# Minibinder variants against nicotinamidase

The site on this Prevotellaceae nicotinamidase poses a problem of mixed chemistry. One helix displays isoleucine, leucine, valine and alanine side chains alongside an aspartate and an arginine, and the neighbouring loops and strands add further charges. A binder, here a helical protein of 68 residues, has to accommodate both kinds of surface at once.

Target sequence: MEKKKMLLVLNPQVDFITGALPIPGASQAMDSLADYVRTHGSDYVVRLVACKWHPYNHSAFIHKGGKLPAHCVQHSVGAAVWQALLDSLNETKGGFTMLYSGQQVNLDECSVMQNPTSADIVLRLIVALEIEQIDICGLPGDTCVIASASDLAQAVGALSVRVLESCTASFDDGTALKSFLSRSCAD

Starting binder sequence: MLSKKDKELYKKAIKEIGGNPEKYEEDVKETEGKPIQEKMPALRALKIIMDNAKIKEPKELFKKIVES

Folding the sequences together gives this model.
């Protein structure tokens, strides 16, 4: 009996690749993810893409007194899913579903599980579809991937949470993600 | 209240993609009598399941869950 798996792709958005907050190696990582989806996407019972969806006046932005350039702004080009990945997802039987986070001006919601609506959808799918493994990938590997993987591991206990490291890219050199994965496997 | 045909439709969708229809039925039952805002996550999950199974949901199914 094949293991029932969920694919969760985090923030594969133009602003993290070629836009306002480019991550070194992100275009290569997202192109690799697109290839992965072409060959393995149908191995998953469901494919979810979680995206940052910030209002223009988000408190994290420099023009509002925050520390980051405006990015992943609702309906902007920078919020768009990387084209190669979008194509591969649309070509996969069953397609994919968008989830959103960070819609409120005062909340970043770096983990998709910090968004109550998205978290509830994910948890209901895990139960109804009897998901045994969640494969996580996307951007940034050193922050939001870790946060989402940690929250999912705490929420579901018995499920295997796995990060597809080759389909991530980090602002650091990958050190934070490697450290996280080392602790999670030991714990 | 969902008819036998409505229950068979969503159970077929869940079975088609390898899920457990009894667990989803419990989720829908838990929403009975609640306002639409508290039903919406269950409805969104159901739509995701039916889209993945390529089963066209009847318009009356979602209406019945909202009204239950």
């Amino acid at each position: 009996m094949e293991k029932k798996k969920m694919l969760l792709v985090l923030n594969p958005q133009v602003d993290f690749i070629t836009g306002a907050l480019p991550i070194p190696g992100a275009s290569q990582a997202m192109d690799s993810l697109a290839d992965y989806v072409r060959t393995h996407g149908s191995d998953y019972v469901v494919r979810l893409v979680a995206c940052k969806w910030h209002p223009y006046n988000h408190s994290a932005f420099i023009h509002k007194g925050g520390k980051l350039p405006a990015h992943c702004v609702q309906h902007s080009v920078g919020a768009a899913v990387w084209q190669a990945l979008l194509d591969s997802l649309n070509e996969t039987k069953g397609g994919f579903t968008m989830l959103y986070s960070g819609q409120q001006v005062n909340l970043d919601e770096c983990s998709v599980m910090q968004n109550p609506t998205s978290a509830d959808i994910v948890l209901r799918l895990i139960v109804a579809l009897e998901i045994e493994q969640i494969d996580i990938c996307g951007l940034p590997g050193d922050t939001c991937v870790i946060a989402s993987a940690s929250d999912l591991a705490q929420a579901v206990g018995a499920l295997s949470v796995r990060v597809l490291e080759s389909c991530t890219a980090s602002f650091d050199d990958g050190t934070a993600l490697k450290s996280f994965l080392s602790r999670s496997c030991a714990d | 209240m969902l008819s036998k045909k409505d229950k068979e439709l969503y159970k077929k969708a869940i079975k088609e993609i390898g899920g457990n229809p009894e667990k989803y039925e419990e989720d829908v039952k838990e929403t009975e009598g609640k306002p639409i805002q508290e039903k919406m996550p269950a409805l969104r999950a159901l739509k995701i399941i039916m889209d993945n199974a390529k089963i066209k949901e009847p318009k009356e199914l979602f209406k019945k869950i909202v009204e239950s």

All structures and binding changes described here are computational predictions, not measurements. Each candidate is built from and compared with the reference, meaning the best design so far, which is initially the starting binder.

1. K23E and P41T change binder Lys23 in helix 2, which rests on target Val127, and binder Pro41 in helix 3, which lies against target Asp120 and Arg124. The candidate ranks worse, and the reference stays. No reliable bound arrangement emerges, so the cause is uncertain. A glutamate might be repelled by target Glu130, or threonine might fit less well than the proline ring.

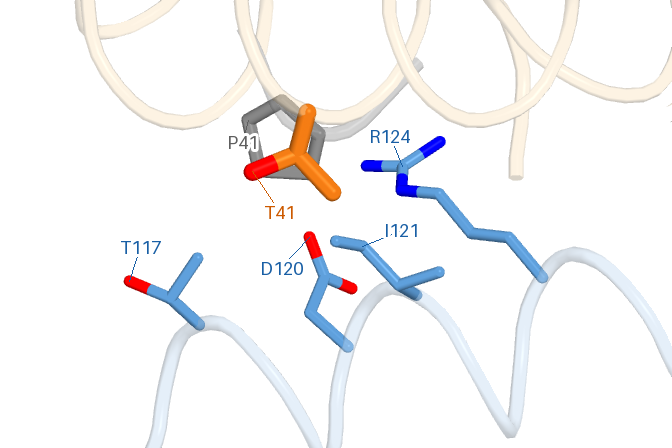
P41T is shown near target Thr117, Asp120, Ile121 and Arg124, with the old side chain gray, the new one orange and target residues blue. Each close-up shows one of several predicted models, with close polar atoms joined by dashes; the text follows the consensus of the predictions, so the two can differ.

2. G19Y puts an aromatic ring on a binder loop glycine that only grazes target Ala128 and Leu129. The change is predicted to weaken binding and is dropped. The variant cannot be placed on the target with confidence. Glycine permits backbone angles that other residues resist, so the loop may need that freedom, or may simply lack room for tyrosine.

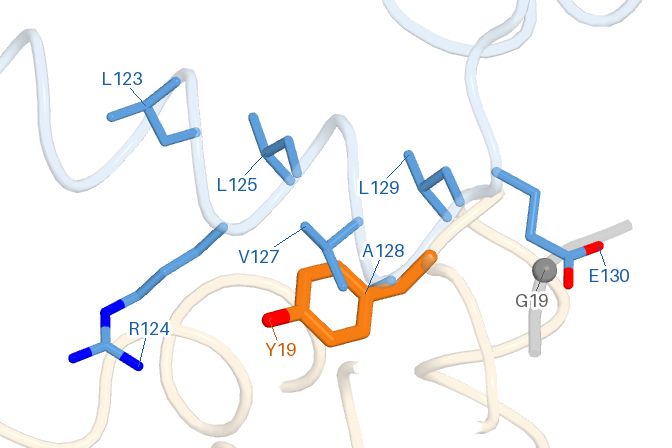
G19Y is laid onto the earlier design's pose, near target Val127, Ala128, Leu129 and Glu130.

3. D27W and R44I replace two charged binder residues: Asp27 in helix 2, which forms a salt bridge with target Arg124, and Arg44 in helix 3, which leans on target Ile121. This candidate ranks far better and becomes the reference. Trp27 lies against target Arg124 and Ala128, Ile44 keeps the Ile121 contact, and binder Glu30 takes over the salt bridge. Binder Lys23 also reaches target Ala128, while binder Asn20 stops packing against target Glu130. Isoleucine is plausibly a better partner than arginine for the nonpolar Ile121, but the gain belongs to the two changes jointly.

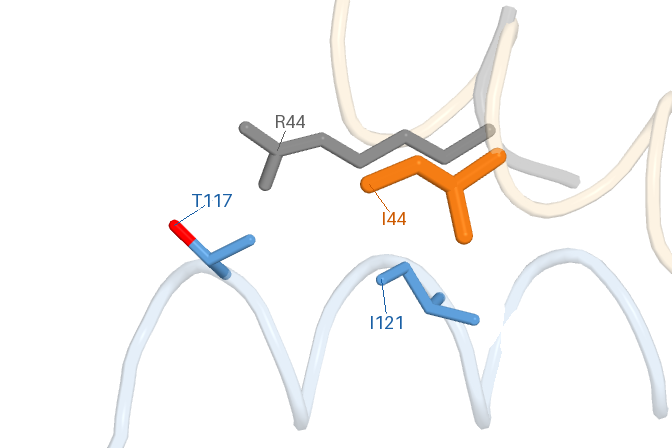
R44I is shown with target Thr117 and Ile121.

4. W27Y, E30R, A42D and I44M alter the binder's Trp27, Glu30 and Ala42, all in contact with target Arg124, and its Ile44, which meets target Ile121. The set is predicted to be severely damaging and is not kept. Tyr27 hydrogen-bonds to target Asp120 and touches Arg124 and Val127, Asp42 pairs with Arg124, Met44 stays on Ile121, and Arg30 has no lasting partner. Binder Lys23 loses target Val127 and Ala128, although binder Ile14 and Asn20 gain contacts. One possibility is that the new polar interactions do not repay the cost of shedding water.

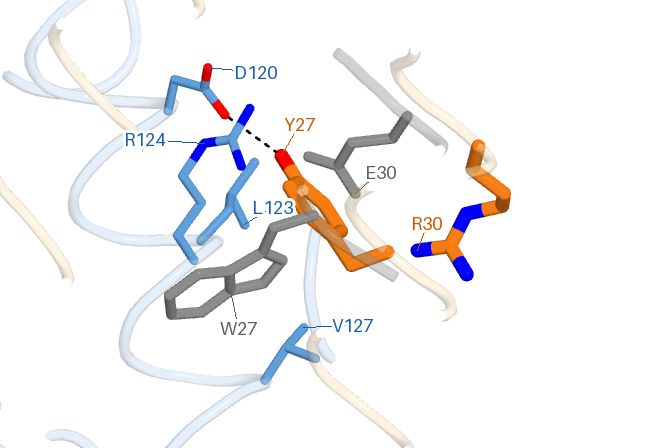
W27Y and E30R are shown near target Asp120, Arg124 and Val127, with the old binder laid onto the new pose.

5. Y24F removes the hydroxyl from binder Tyr24 in helix 2, which has no persistent target contact in the reference. The result is expected to be a stronger binder and becomes the reference. Phe24 has no persistent contact either, so the interface does not explain the gain. A less polar ring may settle better among the binder's own helices.

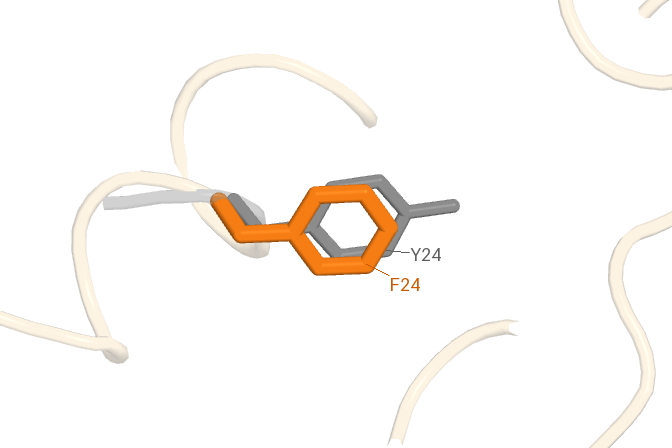
Y24F is shown with no target residue close enough to be drawn.

6. P41N, A45L and K54Y change binder Pro41, now against target Thr117 and Asp120, binder Ala45 in helix 3, against target Arg124 and Leu125, and binder loop residue Lys54, against target Lys93. The candidate ranks far worse and is set aside. Asn41 hydrogen-bonds to Asp120 and touches target Ile121, while Leu45 and Tyr54 keep their predecessors' partners. However, binder Lys23 and Trp27 lose target Ala128, and binder Ala42 loses Arg124. The larger leucine may wedge the helices apart, though its effect is not isolated.

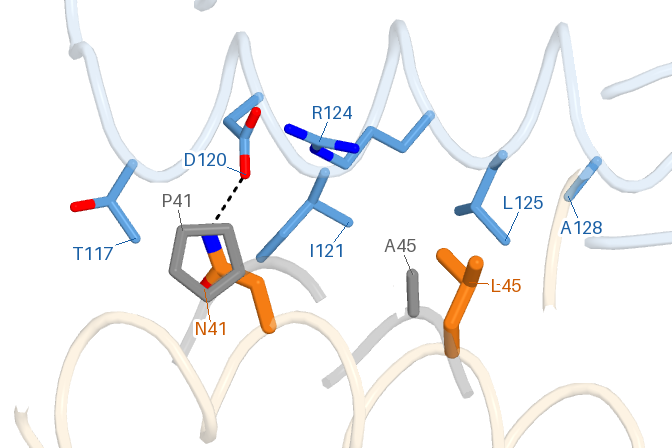
P41N and A45L are shown with target Thr117, Asp120, Ile121, Arg124 and Leu125.

7. W27A, E30K, A42L and N52L span two parts of the site. Binder Trp27, Glu30 and Ala42 surround target Arg124, with Trp27 also on Ala128, while binder Asn52 in helix 3 touches target Val46 and hydrogen-bonds to Arg47. The combination is predicted to be advantageous, and all four changes carry forward. Leu52 sits against target Val46 and Gly94, and Leu42 against Arg124, which Ala27 only brushes. Lys30 makes no stable contact. Binder Phe24 now reaches Ala128, and binder Asn20 hydrogen-bonds to target Glu130. Nonpolar packing at positions 24 and 52 may outweigh the loss of the tryptophan and the salt bridge.

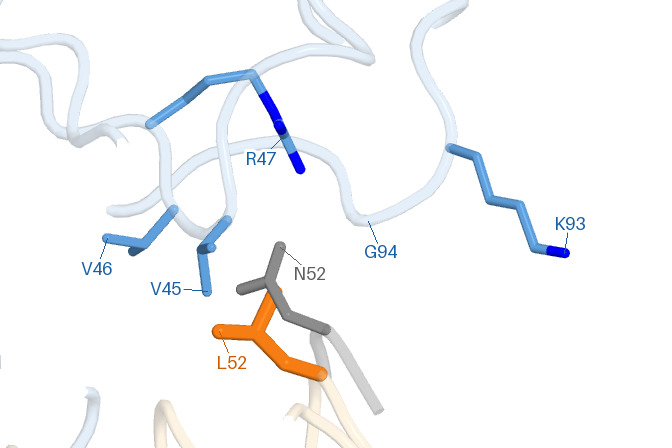
N52L is shown with target Val46, Arg47, Lys93 and Gly94.

8. N20Y and P41N change binder Pro41, on target Thr117 and Asp120, and binder loop residue Asn20, which makes a backbone-to-backbone hydrogen bond with target Ala128 and both touches and hydrogen-bonds to Glu130. Predicted binding weakens sharply, so the reference stands. The bound position is too uncertain to assign contacts. Tyrosine may be unable to reproduce asparagine's short polar link, and Asn41 is also suspect, given its presence in candidate 6.

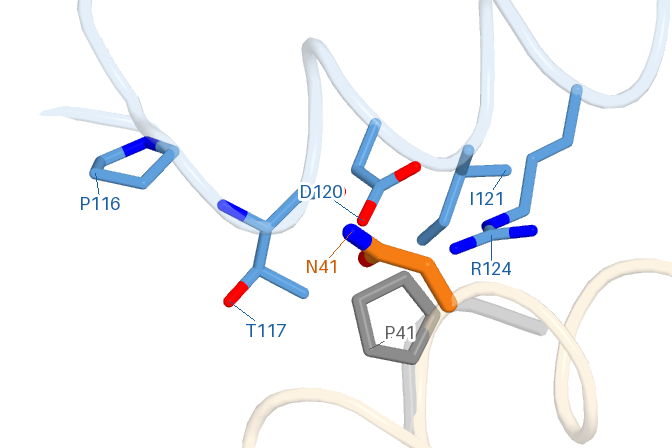
P41N is laid onto the earlier design's pose, near target Thr117, Asp120, Ile121 and Arg124.

9. G18P and L42V replace binder loop residue Gly18, whose backbone hydrogen-bonds to target Lys4, and binder Leu42, which contacts target Arg124. A much weaker binder is expected, and neither change is kept. The prediction settles on no dependable complex. Proline restricts the backbone and could distort the loop, while valine, branched close to the backbone, is less suited to a helix than leucine.

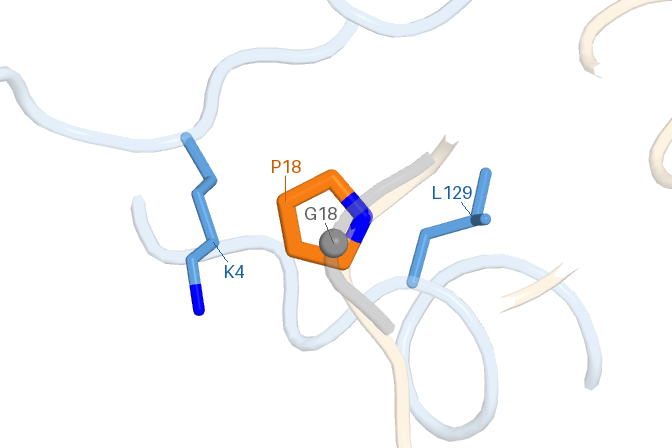
G18P is shown with target Lys4 and Leu129.

10. G18S, K23Y, F24D and L42V change the binder residues that meet target Lys4, Val127, Ala128 and Arg124, respectively. This candidate ranks far worse and is discarded. Without a trustworthy placement, the reasons are conjecture. Asp24 puts a charge where a ring covered a nonpolar surface, and the candidate shares both Val42 and the loss of Gly18 with candidate 9.

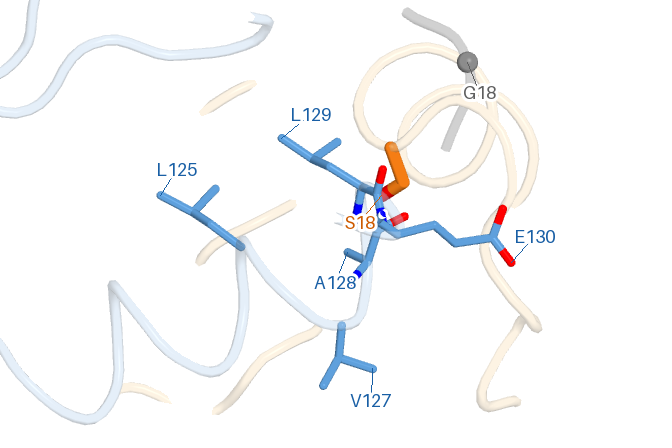
G18S is laid onto the earlier design's pose, near target Ala128, Leu129 and Glu130.

11. I14V, V28L and L42A involve binder Ile14 in helix 1, which skims target Ala128, binder Val28 in helix 2, which has no regular target contact, and binder Leu42, on target Arg124. Together they are predicted to strengthen binding, giving a new reference. Val14 still skims Ala128, Leu28 just reaches Arg124, and Ala42 remains against it. The backbone of binder Ala27 gains a hydrogen bond to Arg124, and binder Lys23 forms a salt bridge with target Glu130. Redistributing bulk may let helix 2 sit more snugly on the target.

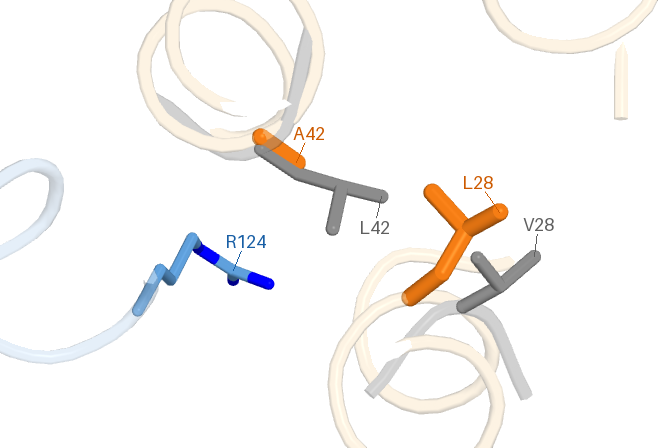
L42A and V28L are shown with target Arg124.

12. I17M exchanges binder Ile17 in helix 1, which rests on target Leu129, for a more flexible side chain. The change is predicted to be tolerated, ranking about the same, and the reference keeps isoleucine. Met17 makes the same contact, suggesting that either nonpolar residue has enough reach to cover Leu129.

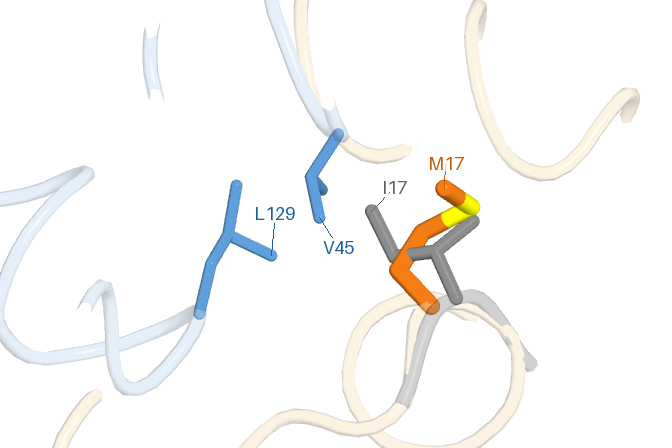
I17M is shown with target Val45 and Leu129.

13. I44V, A45K and I49A run along binder helix 3, where Ile44 meets target Ile121, Ala45 meets target Arg124 and Leu125, and Ile49 meets target Leu125 and Leu129. They are predicted to be highly damaging and are not retained. No convincing binding mode is found. Trimming the isoleucines probably uncovers nonpolar surface, and lysine would bring bulk and positive charge next to Arg124. Either effect could account for the loss.

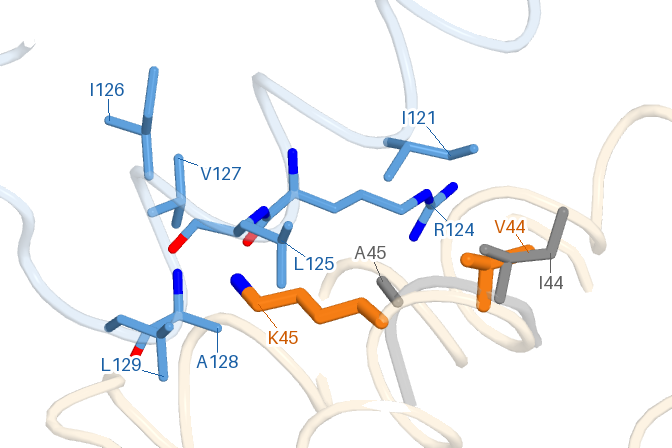
A45K and I44V are laid onto the earlier design's pose, near target Ile121, Arg124, Leu125 and Ala128.

14. K5E, I17V and A42L change binder Lys5 in helix 1, which has no sustained target contact, binder Ile17, on target Leu129, and binder Ala42, on target Arg124. The candidate ranks worse, leaving the reference in place. Glu5 remains unengaged, and Val17 only grazes target Val45 and Leu129. Leu42 touches Arg124, but that arginine loses its hydrogen bond to binder Ala27 and its contact with binder Ala45. Valine may be too short, and Leu42, acceptable in candidate 7, may be crowded now that binder position 28 is also leucine.

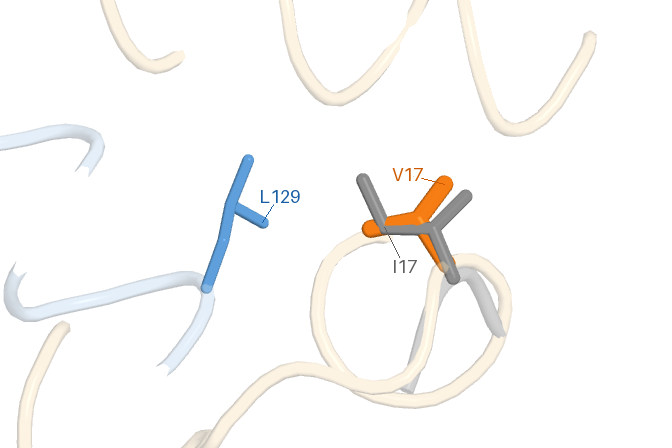
I17V is shown with target Leu129.

15. I49S and L52Q put polar groups in place of binder Ile49, which covers target Leu125 and Leu129, and binder Leu52, which covers target Val46 and Gly94. Binding is predicted to be much weaker, and the pair is dropped. The complex is too poorly defined to show new contacts. Loss of nonpolar packing is the likely cause, perhaps chiefly at position 49, since earlier references manage with a polar Asn52.

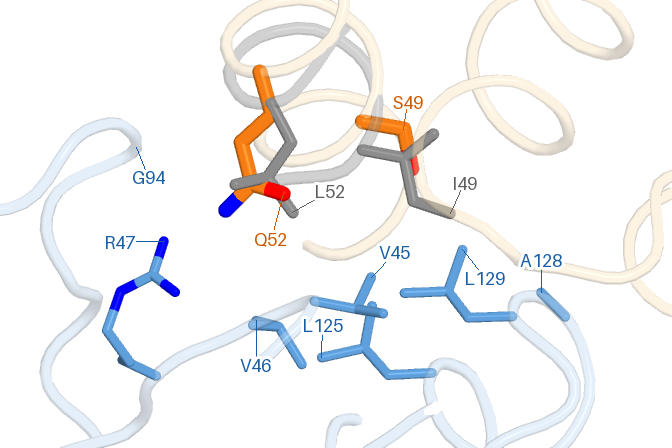
L52Q and I49S are laid onto the earlier design's pose, near target Val46, Gly94, Leu125 and Leu129.

16. F24I, A27Y and I44F change binder Phe24, on target Ala128, binder Ala27, whose backbone hydrogen-bonds to target Arg124, and binder Ile44, on target Ile121. The result ranks far worse and is not adopted. Each new residue keeps the same partner, but Tyr27 offers packing in place of the hydrogen bond, and binder Lys23 loses its salt bridge to target Glu130. The altered shapes may shift helix 2 enough to break those polar links.

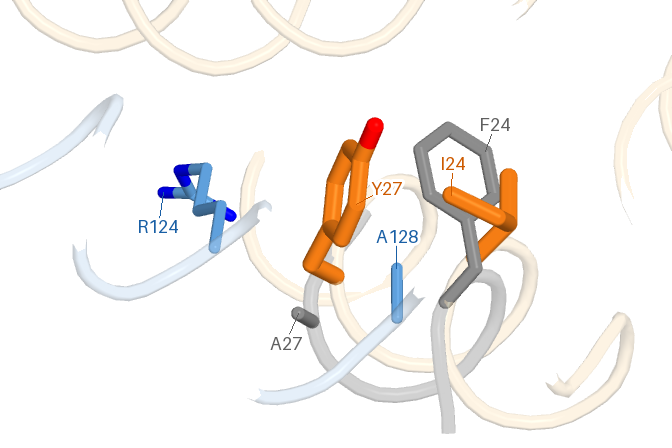
A27Y and F24I are shown with target Arg124 and Ala128.

17. A42E introduces a negative charge at binder Ala42, which lies against target Arg124. This single change is predicted to weaken binding greatly and is rejected. Glu42 does touch Arg124 and forms a salt bridge with it, but binder Ala27 loses its backbone hydrogen bond to that arginine, and binder Pro41 loses target Thr117. The glutamate may draw Arg124 out of a better arrangement while paying to bury its own charge. Asp42 in candidate 4 fits the same reading.

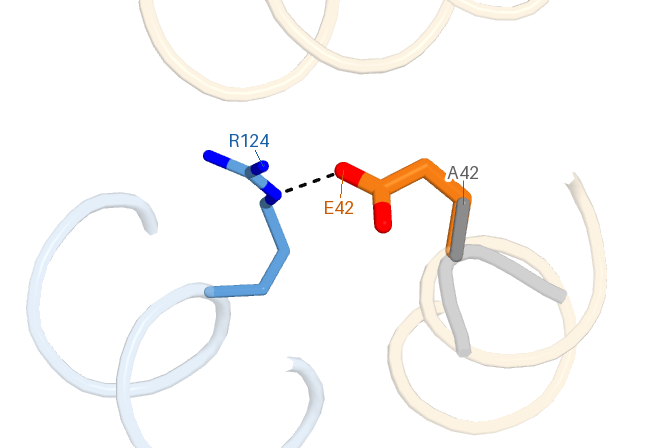
A42E is shown with target Arg124.

The best design overall is candidate 11, which ranks far better than the start and has a confidently predicted interface. It differs from the start by I14V, Y24F, D27A, V28L, E30K, R44I and N52L.

Final binder sequence: MLSKKDKELYKKAVKEIGGNPEKFEEALKKTEGKPIQEKMPALIALKIIMDLAKIKEPKELFKKIVES

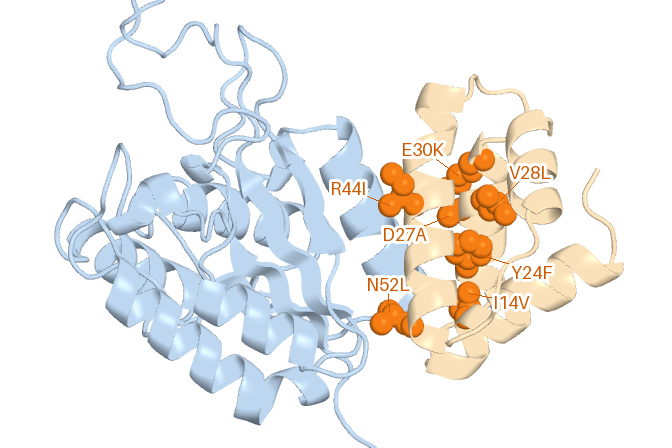
The whole final complex is shown with the target pale blue, the binder pale orange and the side chains that differ from the start as orange spheres.

The predictions favor a nonpolar face on binder helix 3: Ile44 on target Ile121, Ile48 on target Thr97 and Leu125, Ile49 on target Leu125 and Leu129, and Leu52 on target Val46 and Gly94. Most of this evidence comes from combined changes, and Ile48 is never varied. Isoleucine or methionine at binder position 17 extends the cover over Leu129. At binder position 24, which ends up against target Ala128, phenylalanine is preferred to tyrosine.

Around target Arg124, the favored arrangement is small and uncharged, with alanine at binder positions 27, 42 and 45 and a backbone hydrogen bond to the arginine. Binder Pro41 sits nearby on target Thr117 and Asp120. Other polar links come from the loop after helix 1 and the start of helix 2, where binder Gly18 meets target Lys4, binder Asn20 meets target Ala128 and Glu130, and binder Lys23 pairs with Glu130.

The clearest things to avoid, each tested alone, are tyrosine at binder position 19 and glutamate at position 42, despite its salt bridge. With less certainty, the predictions also argue against replacing binder Gly18, Asn20 or Pro41, enlarging Ala45, placing tyrosine at position 27, or making Ile49 small or polar.